Stepping through mutations in a minibinder against FabZ from Bdellovibrionales

The target is the 3-hydroxyacyl-[acyl-carrier-protein] dehydratase FabZ from Bdellovibrionales.

Target sequence: MEKVLTNKEVQEILPHRYPFLLVDCVLELKDSEQPDSKVGRSAVVIKNVTANEPFFQGHFPGFPIMPGVLLVEAMAQAAALAYYRDGEPKLNFMIAGVEKAKFRRPVTPGDQLEMHARILKDRKNMIQAECFVRVAGKVTTEATILAAISAREGEGSF

Starting binder, a 72-residue minibinder: GWRLVKQKFLKLTDNQFLLMQRYYNPDTGDPMDIEYLFSIIREEDEDIVNVIVEIRKNGEFEIRVYTFKIKR

This is the structural model for those sequences.
């Protein structure tokens, strides 16, 4: 499997850290078809879901299912990776809204999440991204995510 | 009415917390699961608390997003 971004490179872009970093690596980054626009930027992003994830401690005993709110968060992290390009100012992303959410299949230990994010709208302090998750070729989760953007201070090494 | 049957609170990081709850309605036999993801953004004069809530009831899902400012 050829990676466009390793986990180390993902950590250079996203401020999230264990156990809240929900991205293992990036397989694909596509630029906008419009050279001066971020609309249309996209990413294909991987997270492997293991039995050792901390959120399985209570969801549910004997029956582990990845919480839907963390699937939404993971898709938002994928959207941030779709949006950012090297040399641009580092940004913080906060989920401001979630639209058209569907949870079609449970996500369980052993699943590899193939997360797809595409930028639909880019405003001064807000983006909209179309996101979905595949496991073994089948869509498990989808949502349109609205994220507020702000400048990130302290861009150094983490 | 709805009775809380189980919950688990997890501190994921200093700024992210997960609360997972399971309810049961003894009158209808229905389960309800509620998940909360709290994210705290610390600013100079205030904290911003972002909460993503998923409610699962009768096989249906609802997502709500709340943002609060807490002056320090």
């Amino acid at each position: 499997m050829e990676k466009v971004l390793t986990n180390k490179e993902v950590q250079e872009i996203l401020p999230h850290r264990y156990p809240f970093l929900l991205v293992d690596c990036v397989l694909e980054l596509k630029d906008s078809e419009q050279p001066d626009s971020k609309v249309g930027r996209s990413a294909v992003v991987i997270k492997n879901v293991t039995a050792n994830e901390p959120f399985f401690q209570g969801h549910f005993p004997g029956f582990p299912i990845m919480p839907g709110v963390l699937l939404v968060e993971a898709m938002a992290q994928a959207a941030a990776l779709a949006y950012y390009r090297d040399g641009e100012p580092k940004l913080n992303f906060m989920i401001a809204g979630v639209e058209k959410a569907k949870f079609r299949r449970p996500v369980t230990p052993g699943d590899q999440l193939e997360m797809h994010a595409r930028i639909l709208k880019d405003r001064k302090n807000m983006i909209q991204a179309e996101c979905f998750v595949r496991v073994a070729g089948k869509v498990t989760t989808e949502a349109t995510i609205l994220a507020a953007i702000s400048a990130r201070e302290g861009e150094g090494s983490f | 009415g709805w009775r809380l049957v189980k919950q688990k609170f997890l501190k994921l990081t200093d700024n992210q917390f997960l609360l997972m709850q399971r309810y049961y309605n003894p009158d209808t036999g229905d389960p309800m699961d509620i998940e909360y993801l709290f994210s705290i953004i610390r600013e100079e004069d205030e904290d911003i608390v972002n909460v993503i809530v998923e409610i699962r009831k009768n096989g249906e899902f609802e997502i709500r997003v709340y943002t609060f400012k807490i002056k320090r």

Everything said here about structure or binding comes from computed predictions; none of it has been measured.

The first step combines leucine 12 to phenylalanine with arginine 64 to lysine, and with this pair the binder is predicted to bind the target far less tightly. Leu12 is on the binder's first strand, against the target's Phe20. Phe12 reaches more of the target: Pro19, Phe20, Pro54, Phe55 and Leu70. Residue 64, on the fifth strand, has no lasting contact before or after. The trouble shows up elsewhere: the binder's Asn50 loses its hydrogen bond to the backbone of the target's Ile95, and the binder's Glu54 ends up close to the target's Glu73. Two like charges near each other may be part of the cost, though the pair doesn't show which mutation is responsible. The starting design stays as the incumbent.

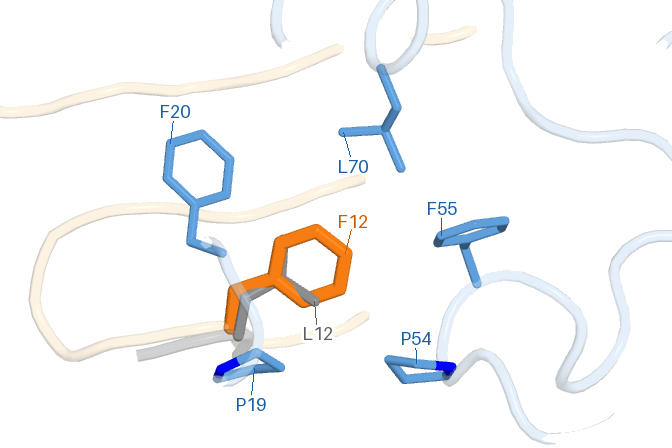
Close-up of leucine 12 to phenylalanine, with the old side chain gray, the new one orange, and the target's Pro19, Phe20, Pro54, Phe55 and Leu70 blue. In every panel, a dashed line is a polar contact in that particular model; the text follows the consensus of the predictions, so the two can differ.

Next, leucine 12 to alanine is paired with glutamate 35 to aspartate. Predicted affinity decreases relative to the incumbent, plainly but not as drastically as before. Ala12 still touches the target's Pro19 and Phe20, with a much smaller side chain. Glu35, on the third strand, starts out hydrogen-bonded to the target's His59 and to the backbone of Gly68 and Val69, and also lies against Pro67. Asp35 keeps the His59 bond and the touch on Val69 but loses the rest. A likely reason is that both new side chains are shorter and cover less of the target. The two losses can't be separated, and the incumbent stands.

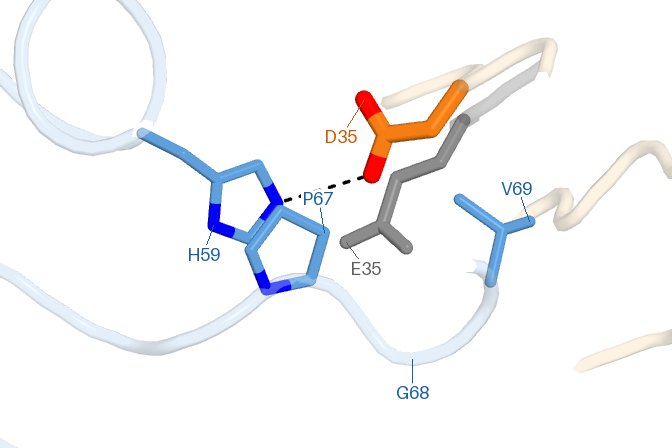
Close-up of glutamate 35 to aspartate, with the target's His59, Pro67, Gly68 and Val69.

The next step makes phenylalanine 61 to serine and threonine 67 to isoleucine, both on the fifth strand. With them, the binder likely ranks above the incumbent. Phe61 sits against the target's Phe103, and the smaller Ser61 still touches it. Thr67 touches only Met94, while Ile67 reaches both Met94 and Ala96. A greasier side chain beside those two nonpolar residues is a reasonable explanation, but serine 61 arrives at the same time and may matter too. Both mutations are carried forward in the new incumbent.

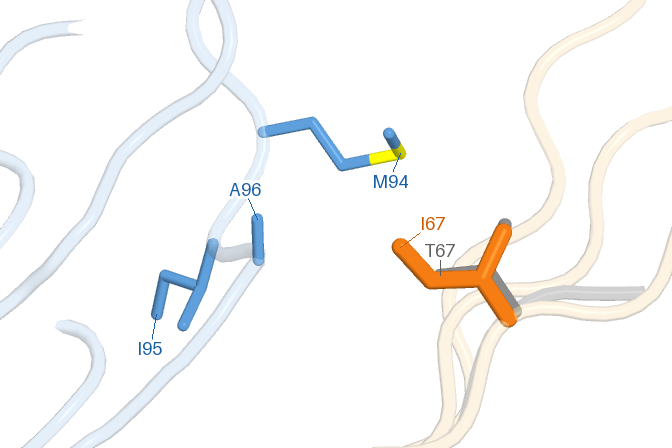
Close-up of threonine 67 to isoleucine, with the target's Met94, Ile95 and Ala96.

On that background come leucine 10 to glycine and tyrosine 36 to leucine. The binder now appears, in the prediction, to bind far less tightly. Leu10, on the first strand, lies against the target's Phe55 and Gln57; Tyr36, on the third, only grazes Val69. The model can't place this variant on the target with confidence, so there are no new contacts to compare. Glycine has no side chain to cover Phe55 and Gln57, which is the likelier source of harm, though the pairing leaves that open. The incumbent is unchanged.

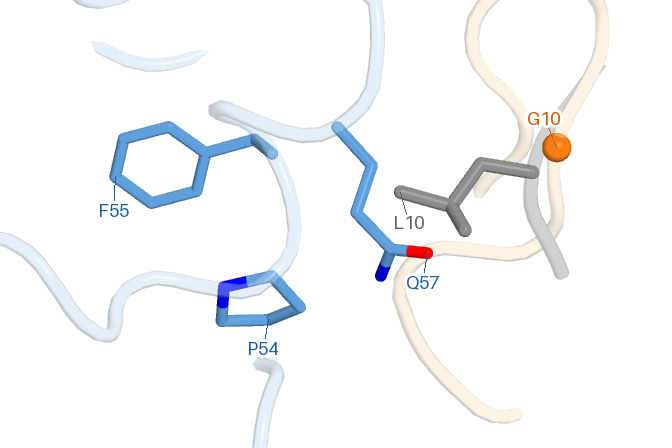
Close-up of leucine 10 to glycine, laid onto the earlier design's pose, with the target's Pro54, Phe55 and Gln57.

The next variant has asparagine 50 to glycine and isoleucine 67 to phenylalanine; its predicted affinity decreases sharply relative to the incumbent. Asn50, on the fourth strand, touches the target's Met94 and hydrogen-bonds to the backbone of Ile95. Ile67 is the residue gained two steps ago, against Met94 and Ala96. Again the model finds no dependable placement. Glycine can't supply a side-chain hydrogen bond, so losing the one to Ile95 probably hurts; whether the larger Phe67 also does harm is unresolved. The incumbent keeps Asn50 and Ile67.

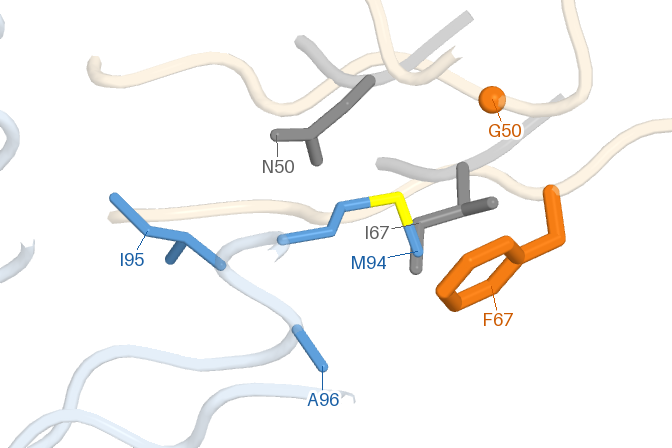
Close-up of isoleucine 67 to phenylalanine and asparagine 50 to glycine, laid onto the earlier design's pose, with the target's Met94, Ile95 and Ala96.

Then the third strand takes leucine 37 to tryptophan and isoleucine 41 to valine, and the binder likely ranks far below the incumbent. Leu37 is one of the busiest binder residues, touching the target's Phe20, Val69, Leu70 and Glu73. Ile41 sits further along, against Met94. The variant has no trustworthy pose. Tryptophan is much larger than leucine and may not fit among four target residues already in contact, while valine is only a small trim. That makes Trp37 the stronger suspect, not a proven one. The incumbent stays.

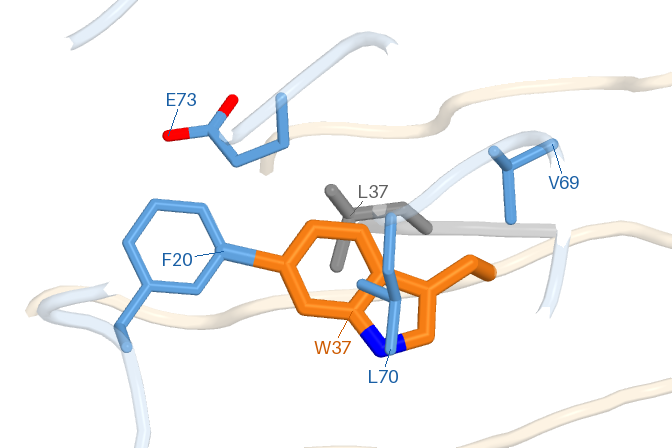
Close-up of leucine 37 to tryptophan, with the target's Phe20, Val69, Leu70 and Glu73.

Glutamine 16 to methionine and aspartate 33 to glutamate come next, and with them the binder is predicted to bind much less tightly. Gln16, on the second strand, touches the target's Phe20, and Met16 does too. Asp33, on the third strand, is only loosely near Phe60, and Glu33 loses even that. Around them, the binder's Leu12 lets go of Phe20 and Pro54, and Glu35 loses its hydrogen bond to the backbone of Gly68. Those losses fit the drop, but the contacts don't show which mutation sets them off. Nothing is carried forward.

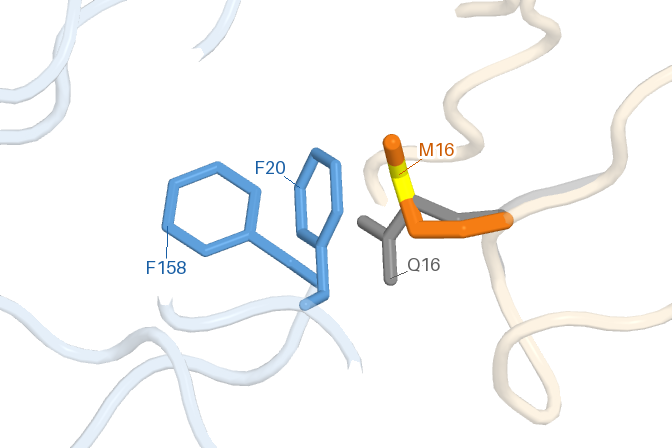
Close-up of glutamine 16 to methionine, with the target's Phe20 and Phe158.

The following step makes leucine 12 to glutamine and arginine 22 to asparagine. Predicted affinity falls a long way relative to the incumbent. Leu12 now rests on the target's Phe20 and Pro54, both nonpolar; Arg22, on the second strand, has a marginal touch on Phe60. The variant can't be placed reliably. Putting a polar glutamine where leucine meets a phenylalanine and a proline is the probable problem, with Asn22 a possible contributor. The incumbent remains.

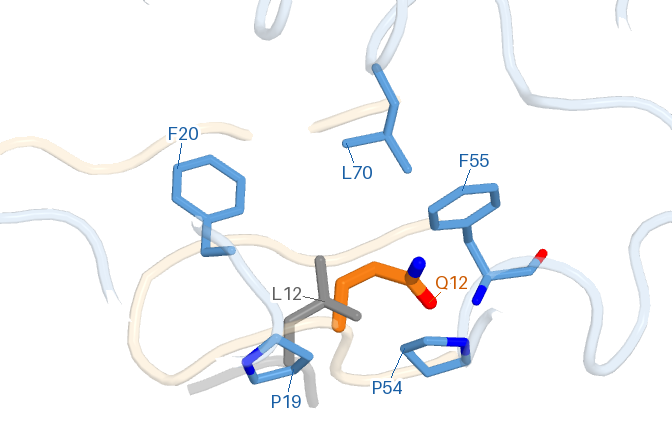
Close-up of leucine 12 to glutamine, laid onto the earlier design's pose, with the target's Pro19, Phe20, Pro54, Phe55 and Leu70.

Asparagine 50 to histidine now goes in with isoleucine 63 to proline, and the binder likely ranks far below the incumbent. Asn50 has the same role as before, on Met94 and the backbone of Ile95. Ile63, on the fifth strand, sits against the target's Val98 and Phe103. No confident placement comes out. Proline is a poor fit inside a strand because it lacks the backbone NH that strands use for pairing, so it may disturb the binder's own fold. His50 could also contribute. The incumbent is kept.

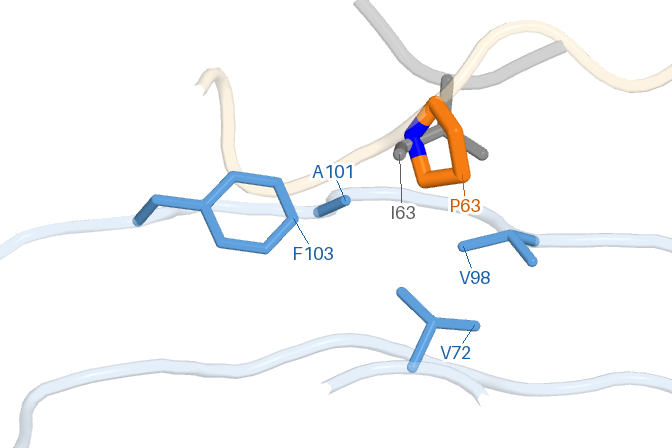
Close-up of isoleucine 63 to proline, laid onto the earlier design's pose, with the target's Val72, Val98, Ala101 and Phe103.

With tyrosine 36 to lysine and valine 65 to tyrosine, the binder appears to bind far less tightly, again as a prediction. Val65, on the fifth strand, touches a run of four target residues: Ile95, Ala96, Gly97 and Val98. Tyr65 keeps only Ala96 and Gly97. Lys36 has no lasting contact, where Tyr36 had a faint one with Val69. The bulkier tyrosine seems to suit this stretch less well than compact valine, although Lys36 changes at the same time. The incumbent doesn't move.

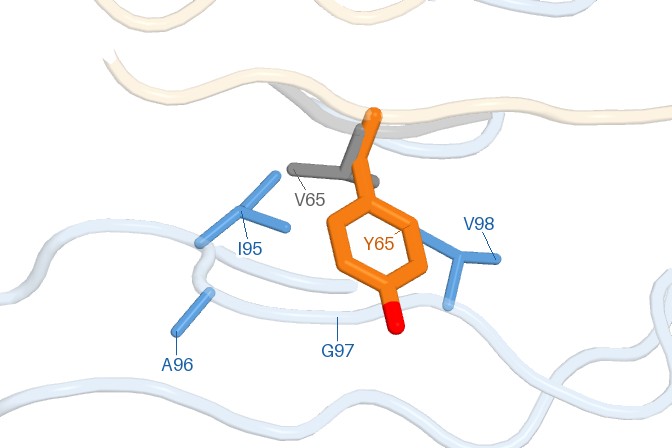
Close-up of valine 65 to tyrosine, with the target's Ile95, Ala96, Gly97 and Val98.

Next, glutamate 35 to leucine joins isoleucine 63 to aspartate, and predicted affinity decreases heavily relative to the incumbent. Glu35 still has its hydrogen bonds to His59 and to the backbone of Gly68, and Ile63 its nonpolar contacts with Val98 and Phe103. The model has no reliable pose for the variant. A charged aspartate facing a valine and a phenylalanine is an obvious mismatch and may be enough to explain the result. Leu35 can't be judged from this pair. The incumbent stays.

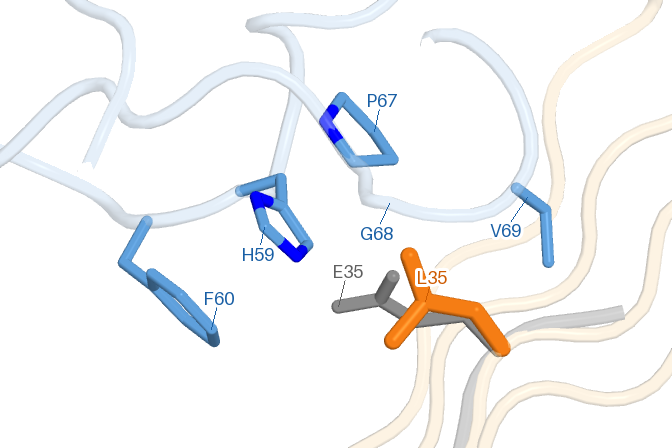
Close-up of glutamate 35 to leucine, laid onto the earlier design's pose, with the target's His59, Phe60, Pro67, Gly68 and Val69.

Arginine 42 to asparagine and arginine 56 to glycine follow, and this binder likely ranks alongside the incumbent. Residue 42, on the third strand, has no lasting contact in either form. Arg56, on the fourth, is only loosely near the target's His59 and Phe60, and Gly56 touches nothing. Removing two positive charges costs little here, probably because neither arginine does much at the interface. With no predicted gain, neither mutation is carried forward.

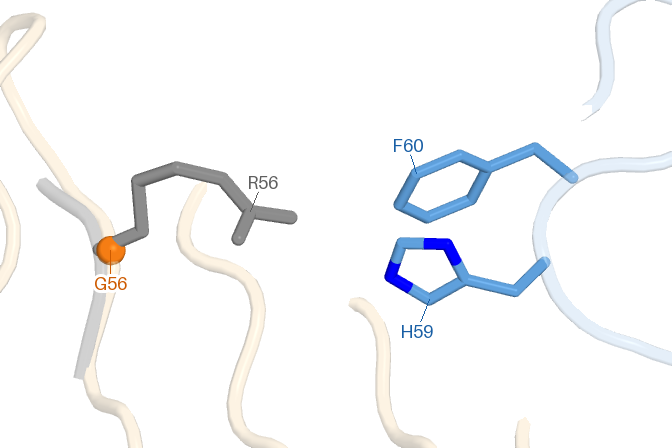
Close-up of arginine 56 to glycine, with the target's His59 and Phe60.

Now glutamate 35 to phenylalanine is combined with isoleucine 41 to tyrosine, both on the third strand, and the binder is predicted to bind more tightly than the incumbent. Phe35 gives up Glu35's hydrogen bonds but still lies against His59, Pro67 and Val69. Tyr41 touches Met94, as Ile41 did. Nearby, the binder's Glu54 gains a hydrogen bond to the backbone of Val69 while losing its touch on Phe103, and Ile63 picks up Val72. An aromatic ring may suit the mix of His59, Pro67 and Val69 better than a charged side chain, but Tyr41 could share the credit. Both mutations join the new incumbent.

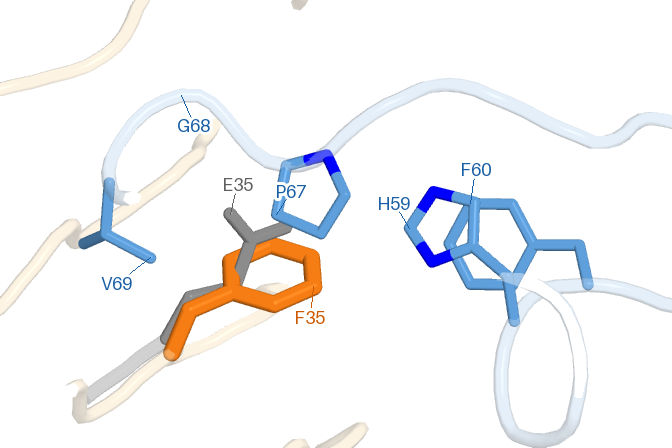
Close-up of glutamate 35 to phenylalanine, with the target's His59, Phe60, Pro67, Gly68 and Val69.

On this background, leucine 12 to phenylalanine returns with isoleucine 52 to leucine. Predicted affinity matches the incumbent. Phe12 again adds Pro19, Phe55 and Leu70 to the contacts with Phe20 and Pro54. On the fourth strand, Ile52 touches Val69 and Ile95, and Leu52 adds Val72. These are nonpolar swaps among nonpolar neighbors, which may be why they're tolerated; the contacts don't explain why the extra reach earns nothing. The incumbent keeps Leu12 and Ile52.

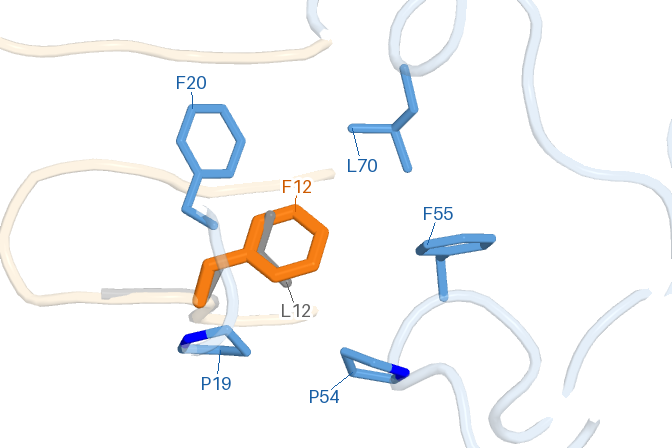
Close-up of leucine 12 to phenylalanine, with the target's Pro19, Phe20, Pro54, Phe55 and Leu70.

Leucine 12 to phenylalanine is tried once more, this time with serine 39 to threonine, and the binder likely ranks far below the incumbent. Ser39, on the third strand, is only slightly in touch with the target's Phe20. The variant has no dependable pose. Since Phe12 was just tolerated on this same background, suspicion falls on Thr39 or on the combination, perhaps because threonine is bulkier than serine. The contacts can't confirm that. The incumbent stands.

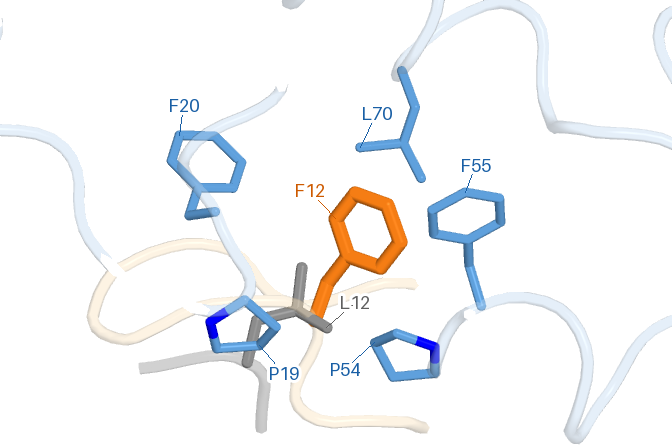
Close-up of leucine 12 to phenylalanine, laid onto the earlier design's pose, with the target's Pro19, Phe20, Pro54, Phe55 and Leu70.

The next pair is lysine 6 to glycine and leucine 12 to phenylalanine, and the binder appears to bind just as tightly as the incumbent, by prediction. Lys6, near the start of the first strand, makes only light contact with the target's Gly58, His59 and Pro61, and Gly6 makes none. Phe12 shows the same wider set of contacts as two steps back. Losing such a loose lysine probably costs little. With no gain, the incumbent is retained.

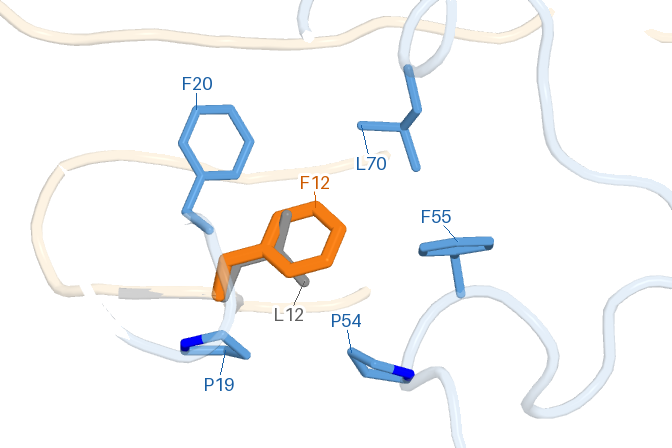
Close-up of leucine 12 to phenylalanine beside the target's Pro19, Phe20, Pro54, Phe55 and Leu70, in the variant that also has glycine 6.

Leucine 10 to valine then goes in with glutamate 44 to proline, and predicted affinity again matches the incumbent. Leu10 now touches only the target's Gln57, and Val10 does the same. Residue 44 is in a loop, away from the target in both forms. Valine is still a nonpolar side chain of useful size, which likely explains why so little changes. The incumbent keeps Leu10 and Glu44.

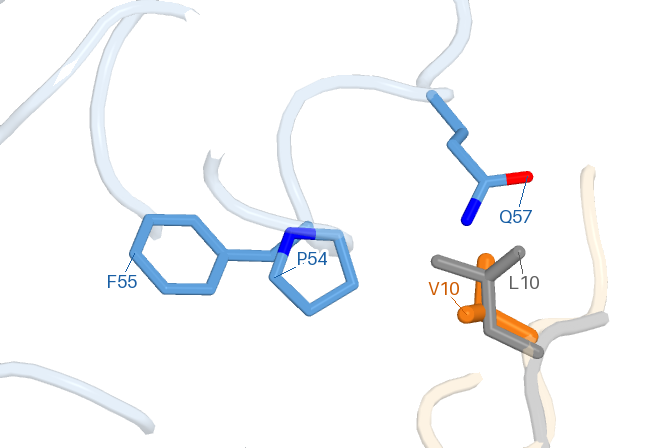
Close-up of leucine 10 to valine, with the target's Pro54, Phe55 and Gln57.

With glutamine 16 to histidine and isoleucine 52 to leucine, the binder likely ranks alongside the incumbent. His16 holds the contact with the target's Phe20, and Leu52 again adds Val72 to Val69 and Ile95. Both replacements resemble what they replace, one polar for polar and one nonpolar for nonpolar, which may be why the prediction hardly moves. The incumbent is unchanged.

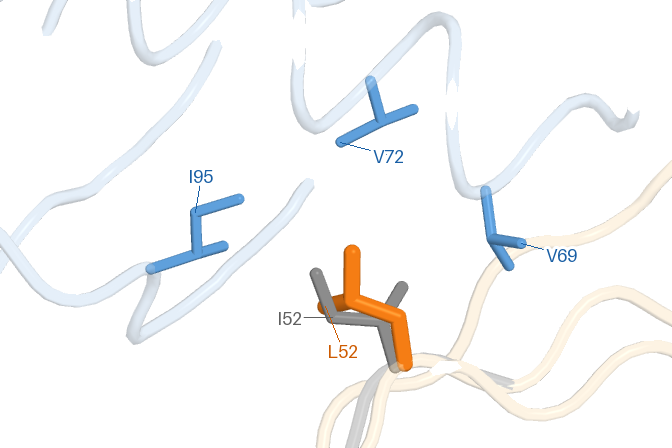
Close-up of isoleucine 52 to leucine, with the target's Val69, Val72 and Ile95.

Glutamine 16 to methionine comes back with isoleucine 67 to alanine, and the binder is predicted to bind far less tightly than the incumbent. Met16 still touches Phe20. Ala67 loses both Met94 and Ala96, so a side chain too short to reach them is the simplest explanation. Met16 isn't cleared, though, since it was also present in the earlier large drop. The incumbent holds.

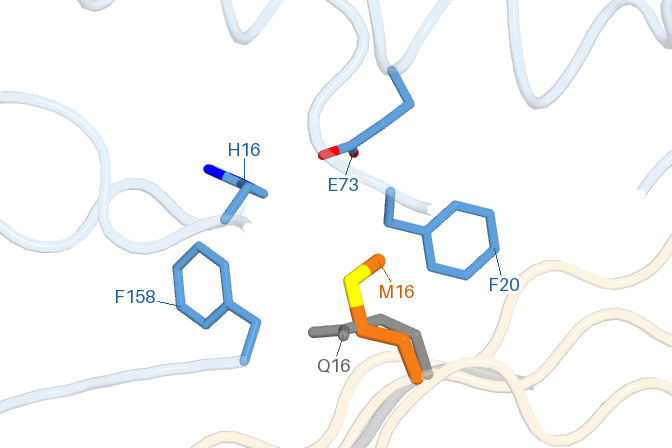
Close-up of glutamine 16 to methionine, with the target's His16, Phe20, Glu73 and Phe158.

The best design overall is therefore the one with four mutations from the start: phenylalanine 61 to serine, threonine 67 to isoleucine, glutamate 35 to phenylalanine and isoleucine 41 to tyrosine. It is predicted to bind better than the starting design, and its modelled interface is confident.

Final binder: GWRLVKQKFLKLTDNQFLLMQRYYNPDTGDPMDIFYLFSIYREEDEDIVNVIVEIRKNGESEIRVYIFKIKR

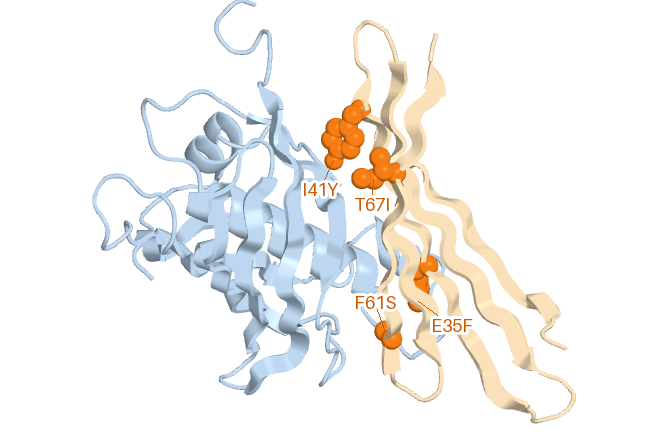
The whole final complex, with the target pale blue, the binder pale orange, and the side chains that differ from the start shown as orange spheres.

So what does this target want from a binder? The predictions favor a mostly nonpolar face across the binder's strands. Around the target's Phe20 and Pro54, position 12 should stay nonpolar: leucine works, and phenylalanine is tolerated with some partners but never improves on it. Alanine and glutamine there appear only in pairs that fare worse. Position 10 accepts valine in place of leucine, while glycine comes with a large loss. Position 37 is best left as leucine, given what happens in the pair with tryptophan.

Against the target's Met94 to Val98 stretch, the predictions favor isoleucine at 67, valine at 65, and isoleucine or leucine at 52. Phenylalanine or alanine at 67, and tyrosine at 65, each belong to a pair that drops sharply. Position 63, facing Val98 and Phe103, should stay isoleucine; proline and aspartate both sit in failing pairs. Asn50 looks worth keeping for its hydrogen bond to the backbone of Ile95, since glycine and histidine there both accompany large losses.

Near His59, Pro67 and Val69, phenylalanine at 35 is part of a winning pair, so the original glutamate's hydrogen bonds aren't essential. Shortening it to aspartate goes with a loss. At 16, glutamine and histidine are both acceptable beside Phe20, while methionine twice accompanies a large drop and is best avoided. Positions 6, 42, 44 and 56 touch the target lightly or not at all, and the changes tried there make little predicted difference. Because every step changes two residues at once, treat each single-residue lesson as a strong hint at most.